# Side-chain swaps in an antibody Fv against a fungal GATA-type domain

The target was a GATA-type domain-containing protein from the fungal order Pleosporales.

Target sequence: MASESHQHSKEPSNPNASESPFKVTMQYDPQGEWTLHRLESATSFGCGQCNKQKKAKLVATRHGQWDDLCCNGCYGLLLSKGK

Starting Fv: VH: QVQLQQSGADLVRPGASVKLSCTASGFTVSDFDMHWVKQRPEQGLEWIGRIDPKDGDTKYAPKFQDKATLTADTSSNTAYLQLSSLTSEDTAVYYCGRDDELESWGQGTTLTVSS VL: DIVMTQSQKLMSTSVGDRVSITCKASQIVALFVAWYQQKPGQSPKPLIYLASERDTGVPDRFTGSGSGTDFTLTINNVQSDDLADYFCLQFLLLPFTFGAGTKLELK

The two are predicted to dock like this:
Amino acid sequence: MASESHQHSKEPSNPNASESPFKVTMQYDPQGEWTLHRLESATSFGCGQCNKQKKAKLVATRHGQWDDLCCNGCYGLLLSKGK
Amino acid sequence: QVQLQQSGADLVRPGASVKLSCTASGFTVSDFDMHWVKQRPEQGLEWIGRIDPKDGDTKYAPKFQDKATLTADTSSNTAYLQLSSLTSEDTAVYYCGRDDELESWGQGTTLTVSS
Amino acid sequence: DIVMTQSQKLMSTSVGDRVSITCKASQIVALFVAWYQQKPGQSPKPLIYLASERDTGVPDRFTGSGSGTDFTLTINNVQSDDLADYFCLQFLLLPFTFGAGTKLELK
């Protein structure tokens, strides 16, 4: 049996993504329309899903846009529902 | 320096209520969700619930829905856990923690419920 | 509720060994797993955040791995100071749930 090993780059980031207004230290693989990011420090932002002001290191963008943000709690709920 | 200072050990009788405190220093408590965790040797670590001190919004694990009440006082930078109708099953160490990551823990409060 | 299963309750090891402690979620939790170390009389100490990221001051001989449902905390070159209980936590969905713990002891 012949074995073949392929190394592939991760899928390209969303080409329409806006620039982050925060310093991002990690970007995780997209899950549906959402991309989770880890920030250098806990940062204040408004969550568009629960409409609460959050201060956290975790934030998700929708379709690569930094004007529609999601806190980690809402991100978890969205993942559990197949979004 | 982020610190969570919890109230001291307490010995209470069955049927009573108790209110445990968790005072934050090095950060403003209203900026973060505050969590509470129960620990018993046989049952391990159990998440009780969390509060958003900014608006008082709470979520509880189902088994603690009728046992625990979470409150916060932003003027004193303190979160509270009230336990009602105490039984021997409430004998445990109780921890507070900051944020969903539980990145900072208080030192724990030992509660003993003795008949 | 998401059940976090640590199948090994007790592990015996020797100084210098490599130990792997596992945690399995009853459903997908993506990367939302943390690991804690606890010694008698102390509160849990954060070790690993988001499955693989070490907390500040944690030696690099502690590594976390896994995604989805299967997670592993690996301790390379075990030291006597590493003898403790180790717990996993899922923090994707409420209620947050902990594994029952794995006690690491020297042989």
């Amino acid at each position: 049996m012949a074995s073949e090993s392929h190394q592939h780059s991760k899928e390209p980031s969303n080409p329409n993504a806006s620039e982050s207004p925060f310093k991002v230290t990690m970007q995780y693989d997209p899950q549906g329309e959402w991309t989770l990011h880890r920030l250098e420090s806990a940062t204040s932002f408004g969550c568009g899903q629960c409409n609460k002001q959050k201060k956290a290191k975790l934030v998700a963008t929708r379709h690569g846009q930094w004007d529609d943000l999601c806190c980690n709690g809402c991100y978890g709920l969205l993942l559990s529902k197949g979004k | 320096q982020v610190q969570l200072q919890q109230s001291g050990a307490d010995l209470v009788r069955p049927g009573a209520s108790v209110k445990l405190s968790c005072t934050a220093s090095g950060f403003t408590v209203s900026d973060f969700d505050m969590h509470w965790v129960k620990q018993r040797p046989e049952q391990g670590l159990e998440w009780i619930g969390r509060i958003d001190p900014k608006d008082g919004d709470t979520k509880y694990a189902p088994k603690f829905q009728d046992k625990a009440t979470l409150t916060a006082d932003t003027s004193s930078n303190t979160a509270y856990l009230q336990l009602s109708s105490l039984t021997s099953e409430d004998t445990a160490v109780y921890y507070c923690g900051r944020d969903d990551e539980l990145e900072s823990w208080g030192q724990g409060t030992t509660l003993t419920v003795s008949s | 509720d998401i059940v976090m299963t640590q199948s090994q309750k007790l592990m015996s090891t020797s100084v210098g060994d490599r130990v792997s402690i596992t945690c399995k979620a009853s459903q997908i939790v993506a990367l939302f797993v943390a690991w804690y170390q606890q010694k008698p009389g102390q509160s849990p100490k954060p070790l690993i955040y988001l499955a693989s990221e070490r907390d500040t001051g944690v030696p690099d001989r502690f590594t976390g791995s896994g995604s989805g449902t299967d997670f592993t905390l690996t301790i390379n070159n075990v030291q006597s100071d590493d003898l403790a209980d180790y717990f996993c936590l899922q923090f994707l969905l409420l209620p947050f749930t902990f594994g029952a713990g794995t006690k690491l002891e020297l042989k």

Binder residues carry the prefix H: (heavy chain) or L: (light chain), and unprefixed residues belong to the target. Numbering is sequential along each chain. Every structure and effect described here came from computation, not measurement.

The site comprised a lysine-rich stretch from K52 to K57, a strand surface bearing M26, Y28, L36, R38 and L58, and helical residues from N72 to S80. In the starting design, which served as the first baseline, the heavy chain faced mainly the lysines and the light chain covered the rest.

## L:A30->Y + L:L31->N

The predicted outcome of L:A30->Y + L:L31->N for engagement of the target was an improvement. In CDR-L1, alanine had only grazed L79, whereas tyrosine lay against both Q31 and L79. Asparagine gave up the leucine's packing on Y28 and merely brushed H6 and Y28, while H:E101 gained a salt bridge to R38. The ring's reach plausibly helped, although the swaps were not separated. This variant became the baseline.

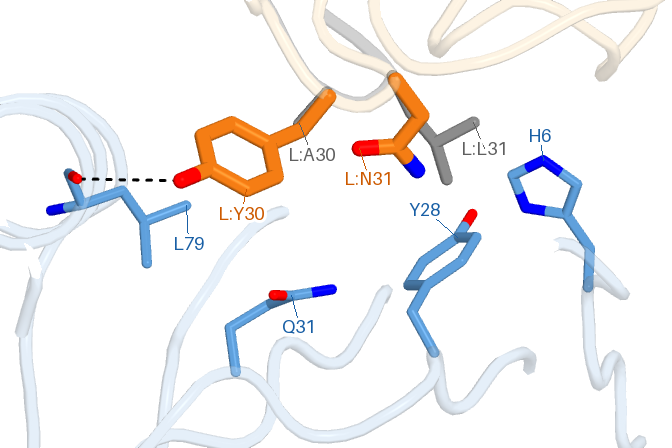
L:A30->Y + L:L31->N near H6, Y28, Q31 and L79, with old side chains gray, new ones orange and target residues blue. Throughout, dashed lines are the polar contacts of just the one model drawn; some don't hold up in repeat predictions, and the text doesn't count them.

## H:D31->P + H:D33->E

The computed effect of H:D31->P + H:D33->E on binding was a large reduction. In CDR-H1, proline stayed against K55 and made a backbone hydrogen bond with it, but could not keep the aspartate's salt bridge. Glutamate preserved the bridge to K54, and H:E103 gained one to K57. The lost charge beside K55 was a possible cause.

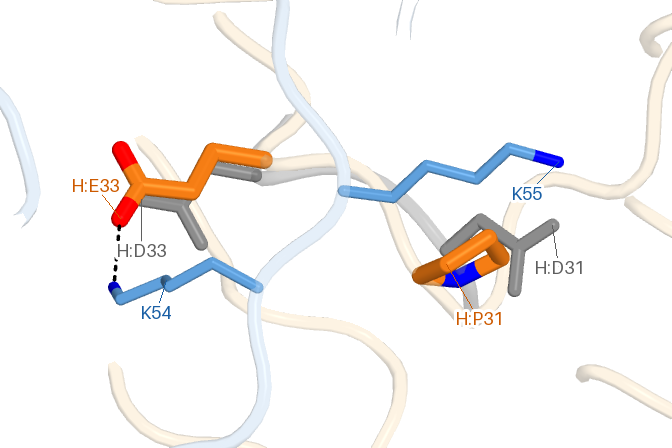
H:D31->P + H:D33->E beside target residues K54 and K55.

## L:E53->N + L:L93->V

With L:E53->N + L:L93->V, binding was expected to be poorer. In CDR-L2, asparagine retained the contact with M26 and added a hydrogen bond to Y28. In CDR-L3, leucine had rested on L77 and S80, which the shorter valine scarcely reached. Looser helix packing may have outweighed the new bond.

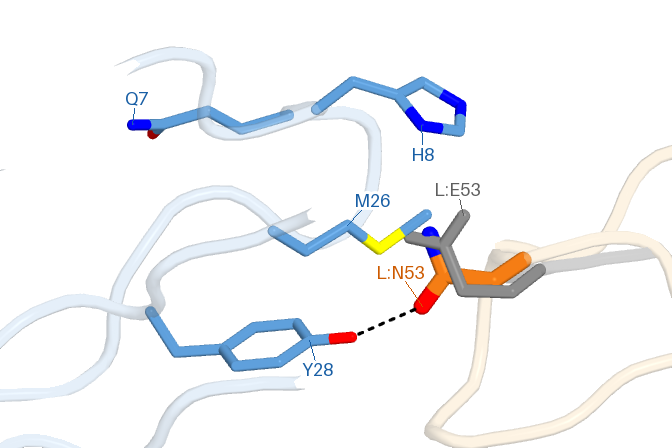
L:E53->N with target residues Q7, H8, M26 and Y28.

## H:D55->W

H:D55->W gave a binder predicted to be far poorer than the baseline. The CDR-H2 aspartate had formed a salt bridge with K52, whereas tryptophan simply lay against that lysine. Bulk apparently could not substitute for a complementary charge.

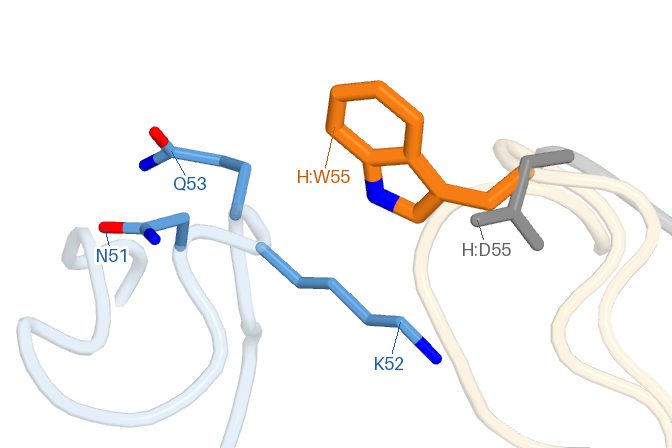
H:D55->W beside target residues N51, K52 and Q53.

## H:D100->T

For modelled binding, H:D100->T was detrimental. This CDR-H3 position kept its hydrogen bond to N72 and added packing there, and H:E103 gained a salt bridge to K57. The contacts did not explain the loss.

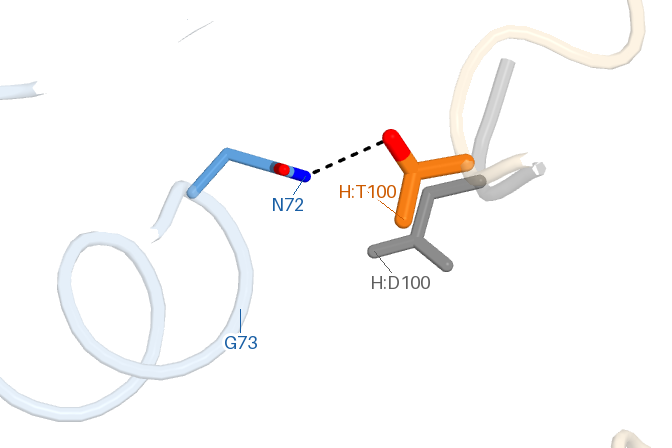
H:D100->T with target residues N72 and G73.

## H:F32->D + L:Y30->R + L:Y49->D

The predicted outcome of H:F32->D + L:Y30->R + L:Y49->D was a large loss of engagement. In the baseline, H:F32 had contacted A42 and K55, L:Y30 had covered Q31 and L79, and framework residue L:Y49 had packed against and hydrogen-bonded to R38. With charges replacing these rings, the variant could not be placed reliably on the target, so no single swap could be blamed.

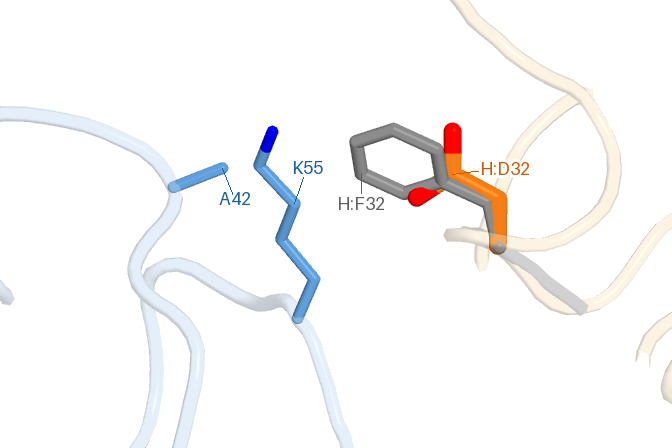
H:F32->D near target residues A42 and K55, with the variant laid onto the earlier design's pose.

## H:D31->Y

Judged against the baseline, H:D31->Y greatly reduced computed binding. Tyrosine still touched K55, but the salt bridge was gone. As with proline, contact survived without charge, and this isolated swap suggested that the carboxylate was what mattered.

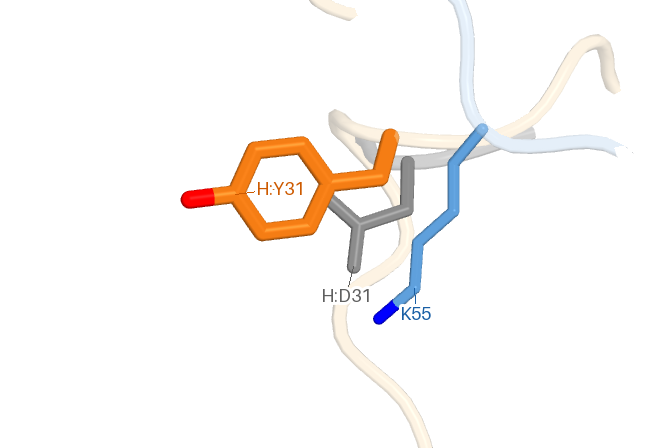
H:D31->Y beside target residue K55.

## L:Y30->S + L:E53->Y + L:L92->N

With L:Y30->S + L:E53->Y + L:L92->N, binding was expected to be far poorer. Previously, L:Y30 had met Q31 and L79, L:E53 had met M26, and L:L92 had sat on G76. Serine and asparagine offer less nonpolar surface than the residues they replaced, but no trustworthy arrangement of the complex emerged to test that explanation.

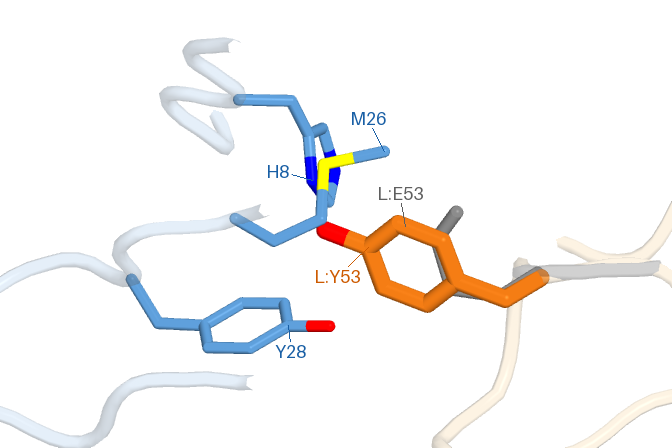
L:E53->Y near target residues H8, M26 and Y28, with the variant superimposed on the earlier design's pose.

## H:K54->L + L:Y49->E + L:L93->Y

H:K54->L + L:Y49->E + L:L93->Y yielded a much poorer predicted binder. H:K54 had only skimmed Q53, and leucine found no lasting contact. L:E49 exchanged the tyrosine's packing and hydrogen bond with R38 for a salt bridge, while L:Y93 kept S80 but lost L77. A new charge pair was apparently not enough to offset the other changes.

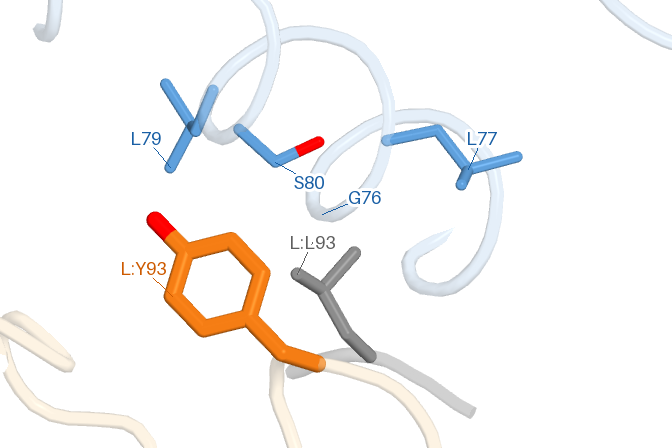
L:L93->Y with target residues G76, L77, L79 and S80.

## L:L93->D

For modelled binding, L:L93->D was strongly detrimental. Aspartate touched S80 but no longer L77, and new packing of L:L50 on L36 and L:L92 on L79 did not compensate. Valine and tyrosine had also lost close contact with L77, suggesting that this nonpolar spot suited leucine's length and shape.

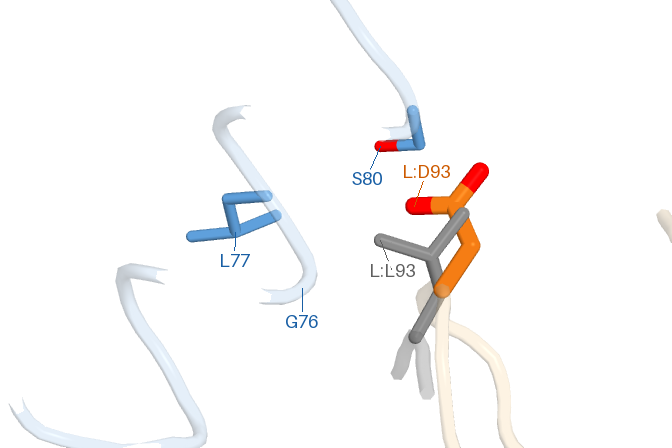
L:L93->D with target residues G76, L77 and S80.

## L:Y30->L

The computed outcome of L:Y30->L for engagement was a loss. Tyrosine had packed against Q31 and L79, whereas leucine made only glancing contact with them and with Y75. Hydrophobicity without the ring's reach appeared insufficient.

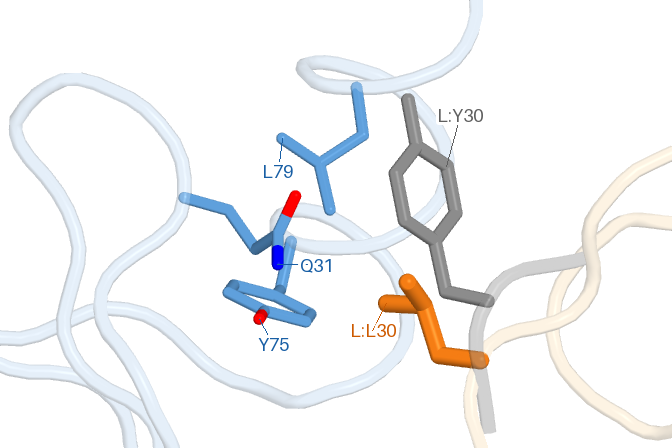
L:Y30->L near target residues Q31, Y75 and L79.

## L:E53->T

The predicted effect of L:E53->T on binding was an improvement. Threonine traded the glutamate's contact with M26 for a hydrogen bond to Y28. Nearby, L:L50 gained packing on L36, and L:Y49 lost its hydrogen bond to R38. A short, uncharged polar group may have fitted this strand surface better. The variant became the baseline.

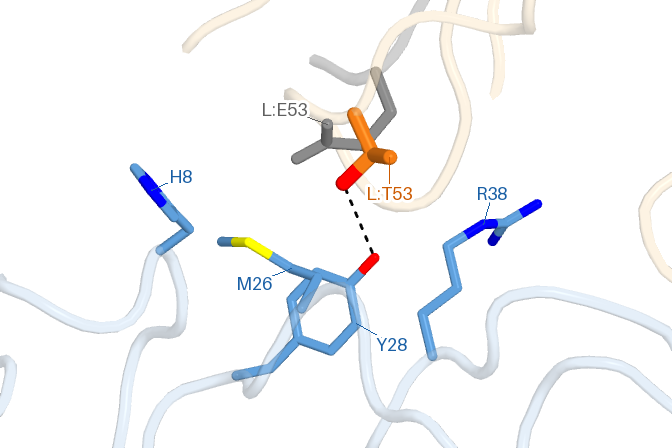
L:E53->T with target residues H8, M26, Y28 and R38.

## H:D31->E + H:D52->L + L:F32->L

With H:D31->E + H:D52->L + L:F32->L, binding was expected to be better. Glutamate preserved the packing and salt bridge with K55, and L:L32 rested on Y75 as phenylalanine had. H:L52 surrendered a salt bridge to K52 and only brushed K52, Q53 and K54. In CDR-H3, H:E101 gained packing on R38, while H:E103 gained a salt bridge to R38 and packing on K57. These indirect gains may have explained the result, though no individual swap could be credited. All three were carried into the baseline.

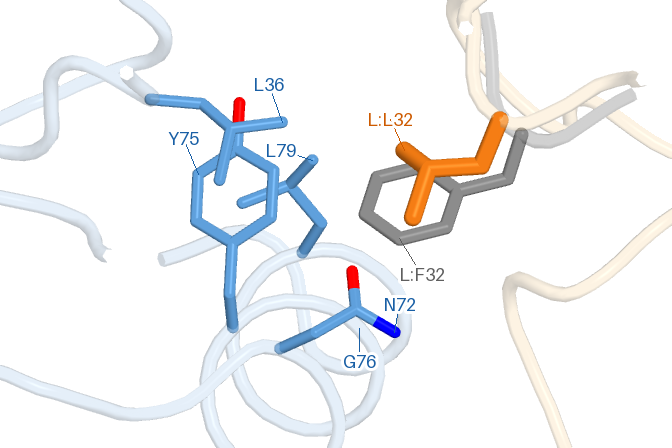
L:F32->L with target residues L36, N72, Y75, G76 and L79.

## L:Y30->Q + L:Y49->H + L:L93->K

L:Y30->Q + L:Y49->H + L:L93->K produced a binder predicted to be poorer than the baseline. Glutamine still touched L79 but lost Q31 and the tyrosine's hydrogen bond to the L79 backbone. Histidine stayed against R38 and added a hydrogen bond. Lysine left L77 and S80 without settling elsewhere, although L:L92 picked up S80. The losses echoed earlier swaps of L:Y30 and L:L93.

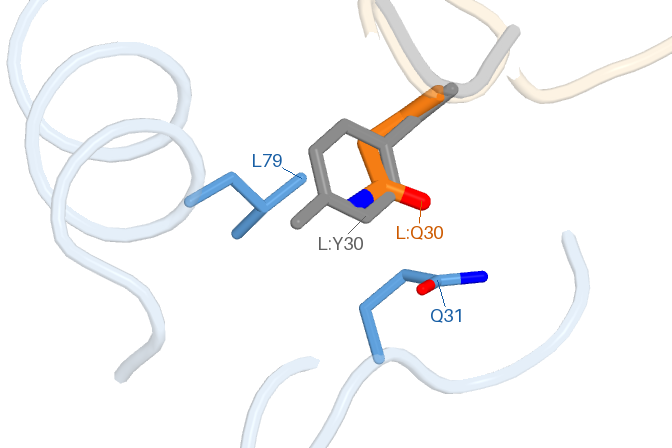
L:Y30->Q near target residues Q31 and L79.

## H:E103->W + L:T53->L

For modelled binding, H:E103->W + L:T53->L was strongly detrimental. Glutamate had formed salt bridges with R38 and K57, whereas tryptophan made no consistent target contact. Leucine replaced the hydrogen bond to Y28 with packing on M26 and R38. Among other shifts, L:Y30 lost its bond to the L79 backbone, and L:L50 left L36 and met R38. Either swap's lost polar contacts could have contributed.

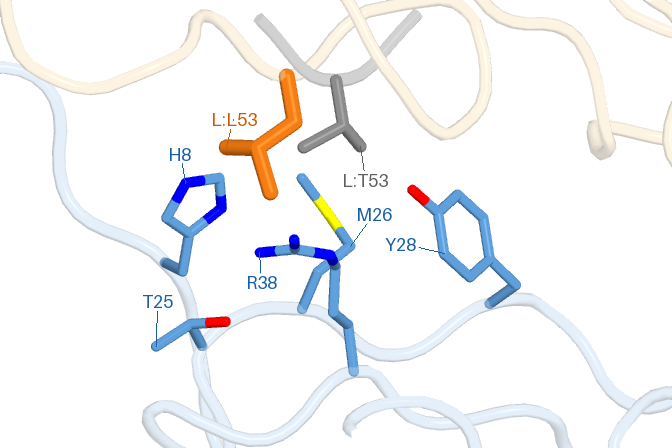
L:T53->L with target residues H8, T25, M26, Y28 and R38.

## The combined swaps

The best design carried L:A30->Y + L:L31->N + L:E53->T + H:D31->E + H:D52->L + L:F32->L. It was predicted to bind far better than the starting Fv, and its interface was modelled with confidence.

Final Fv: VH: QVQLQQSGADLVRPGASVKLSCTASGFTVSEFDMHWVKQRPEQGLEWIGRILPKDGDTKYAPKFQDKATLTADTSSNTAYLQLSSLTSEDTAVYYCGRDDELESWGQGTTLTVSS VL: DIVMTQSQKLMSTSVGDRVSITCKASQIVYNLVAWYQQKPGQSPKPLIYLASTRDTGVPDRFTGSGSGTDFTLTINNVQSDDLADYFCLQFLLLPFTFGAGTKLELK

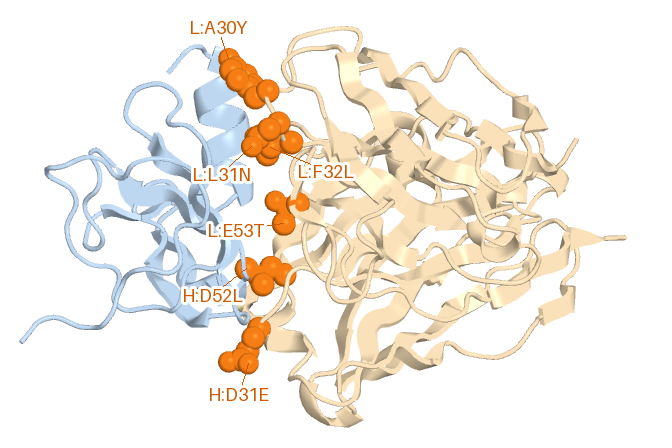
The final complex, with the target pale blue, the binder pale orange and side chains that differ from the start as orange spheres.

The predictions favored acidic heavy-chain residues opposite the target's basic ones: H:E31 at K55, H:D33 at K54, H:D55 at K52, H:E101 at R38, and H:E103 at R38 and K57. Isolated swaps supported an acid at heavy positions 31 and 55, and aspartate over threonine at H:D100 beside N72. Not every acid was needed, since H:D52 was lost in an improved variant.

On the light chain, they favored a far-reaching ring at L:Y30 against Q31 and L79, a small polar side chain at L:T53 beside Y28, and leucine at L:L93 against L77 and S80. L:L32, L:Y49, L:L50, L:F91, L:L92 and H:F32 supplied further packing, though none was tested alone. The predictions argued against trading the acids at heavy positions 31 and 55 for aromatics, shrinking L:Y30, placing a charge at L:L93, or replacing several interface rings with charged residues at once.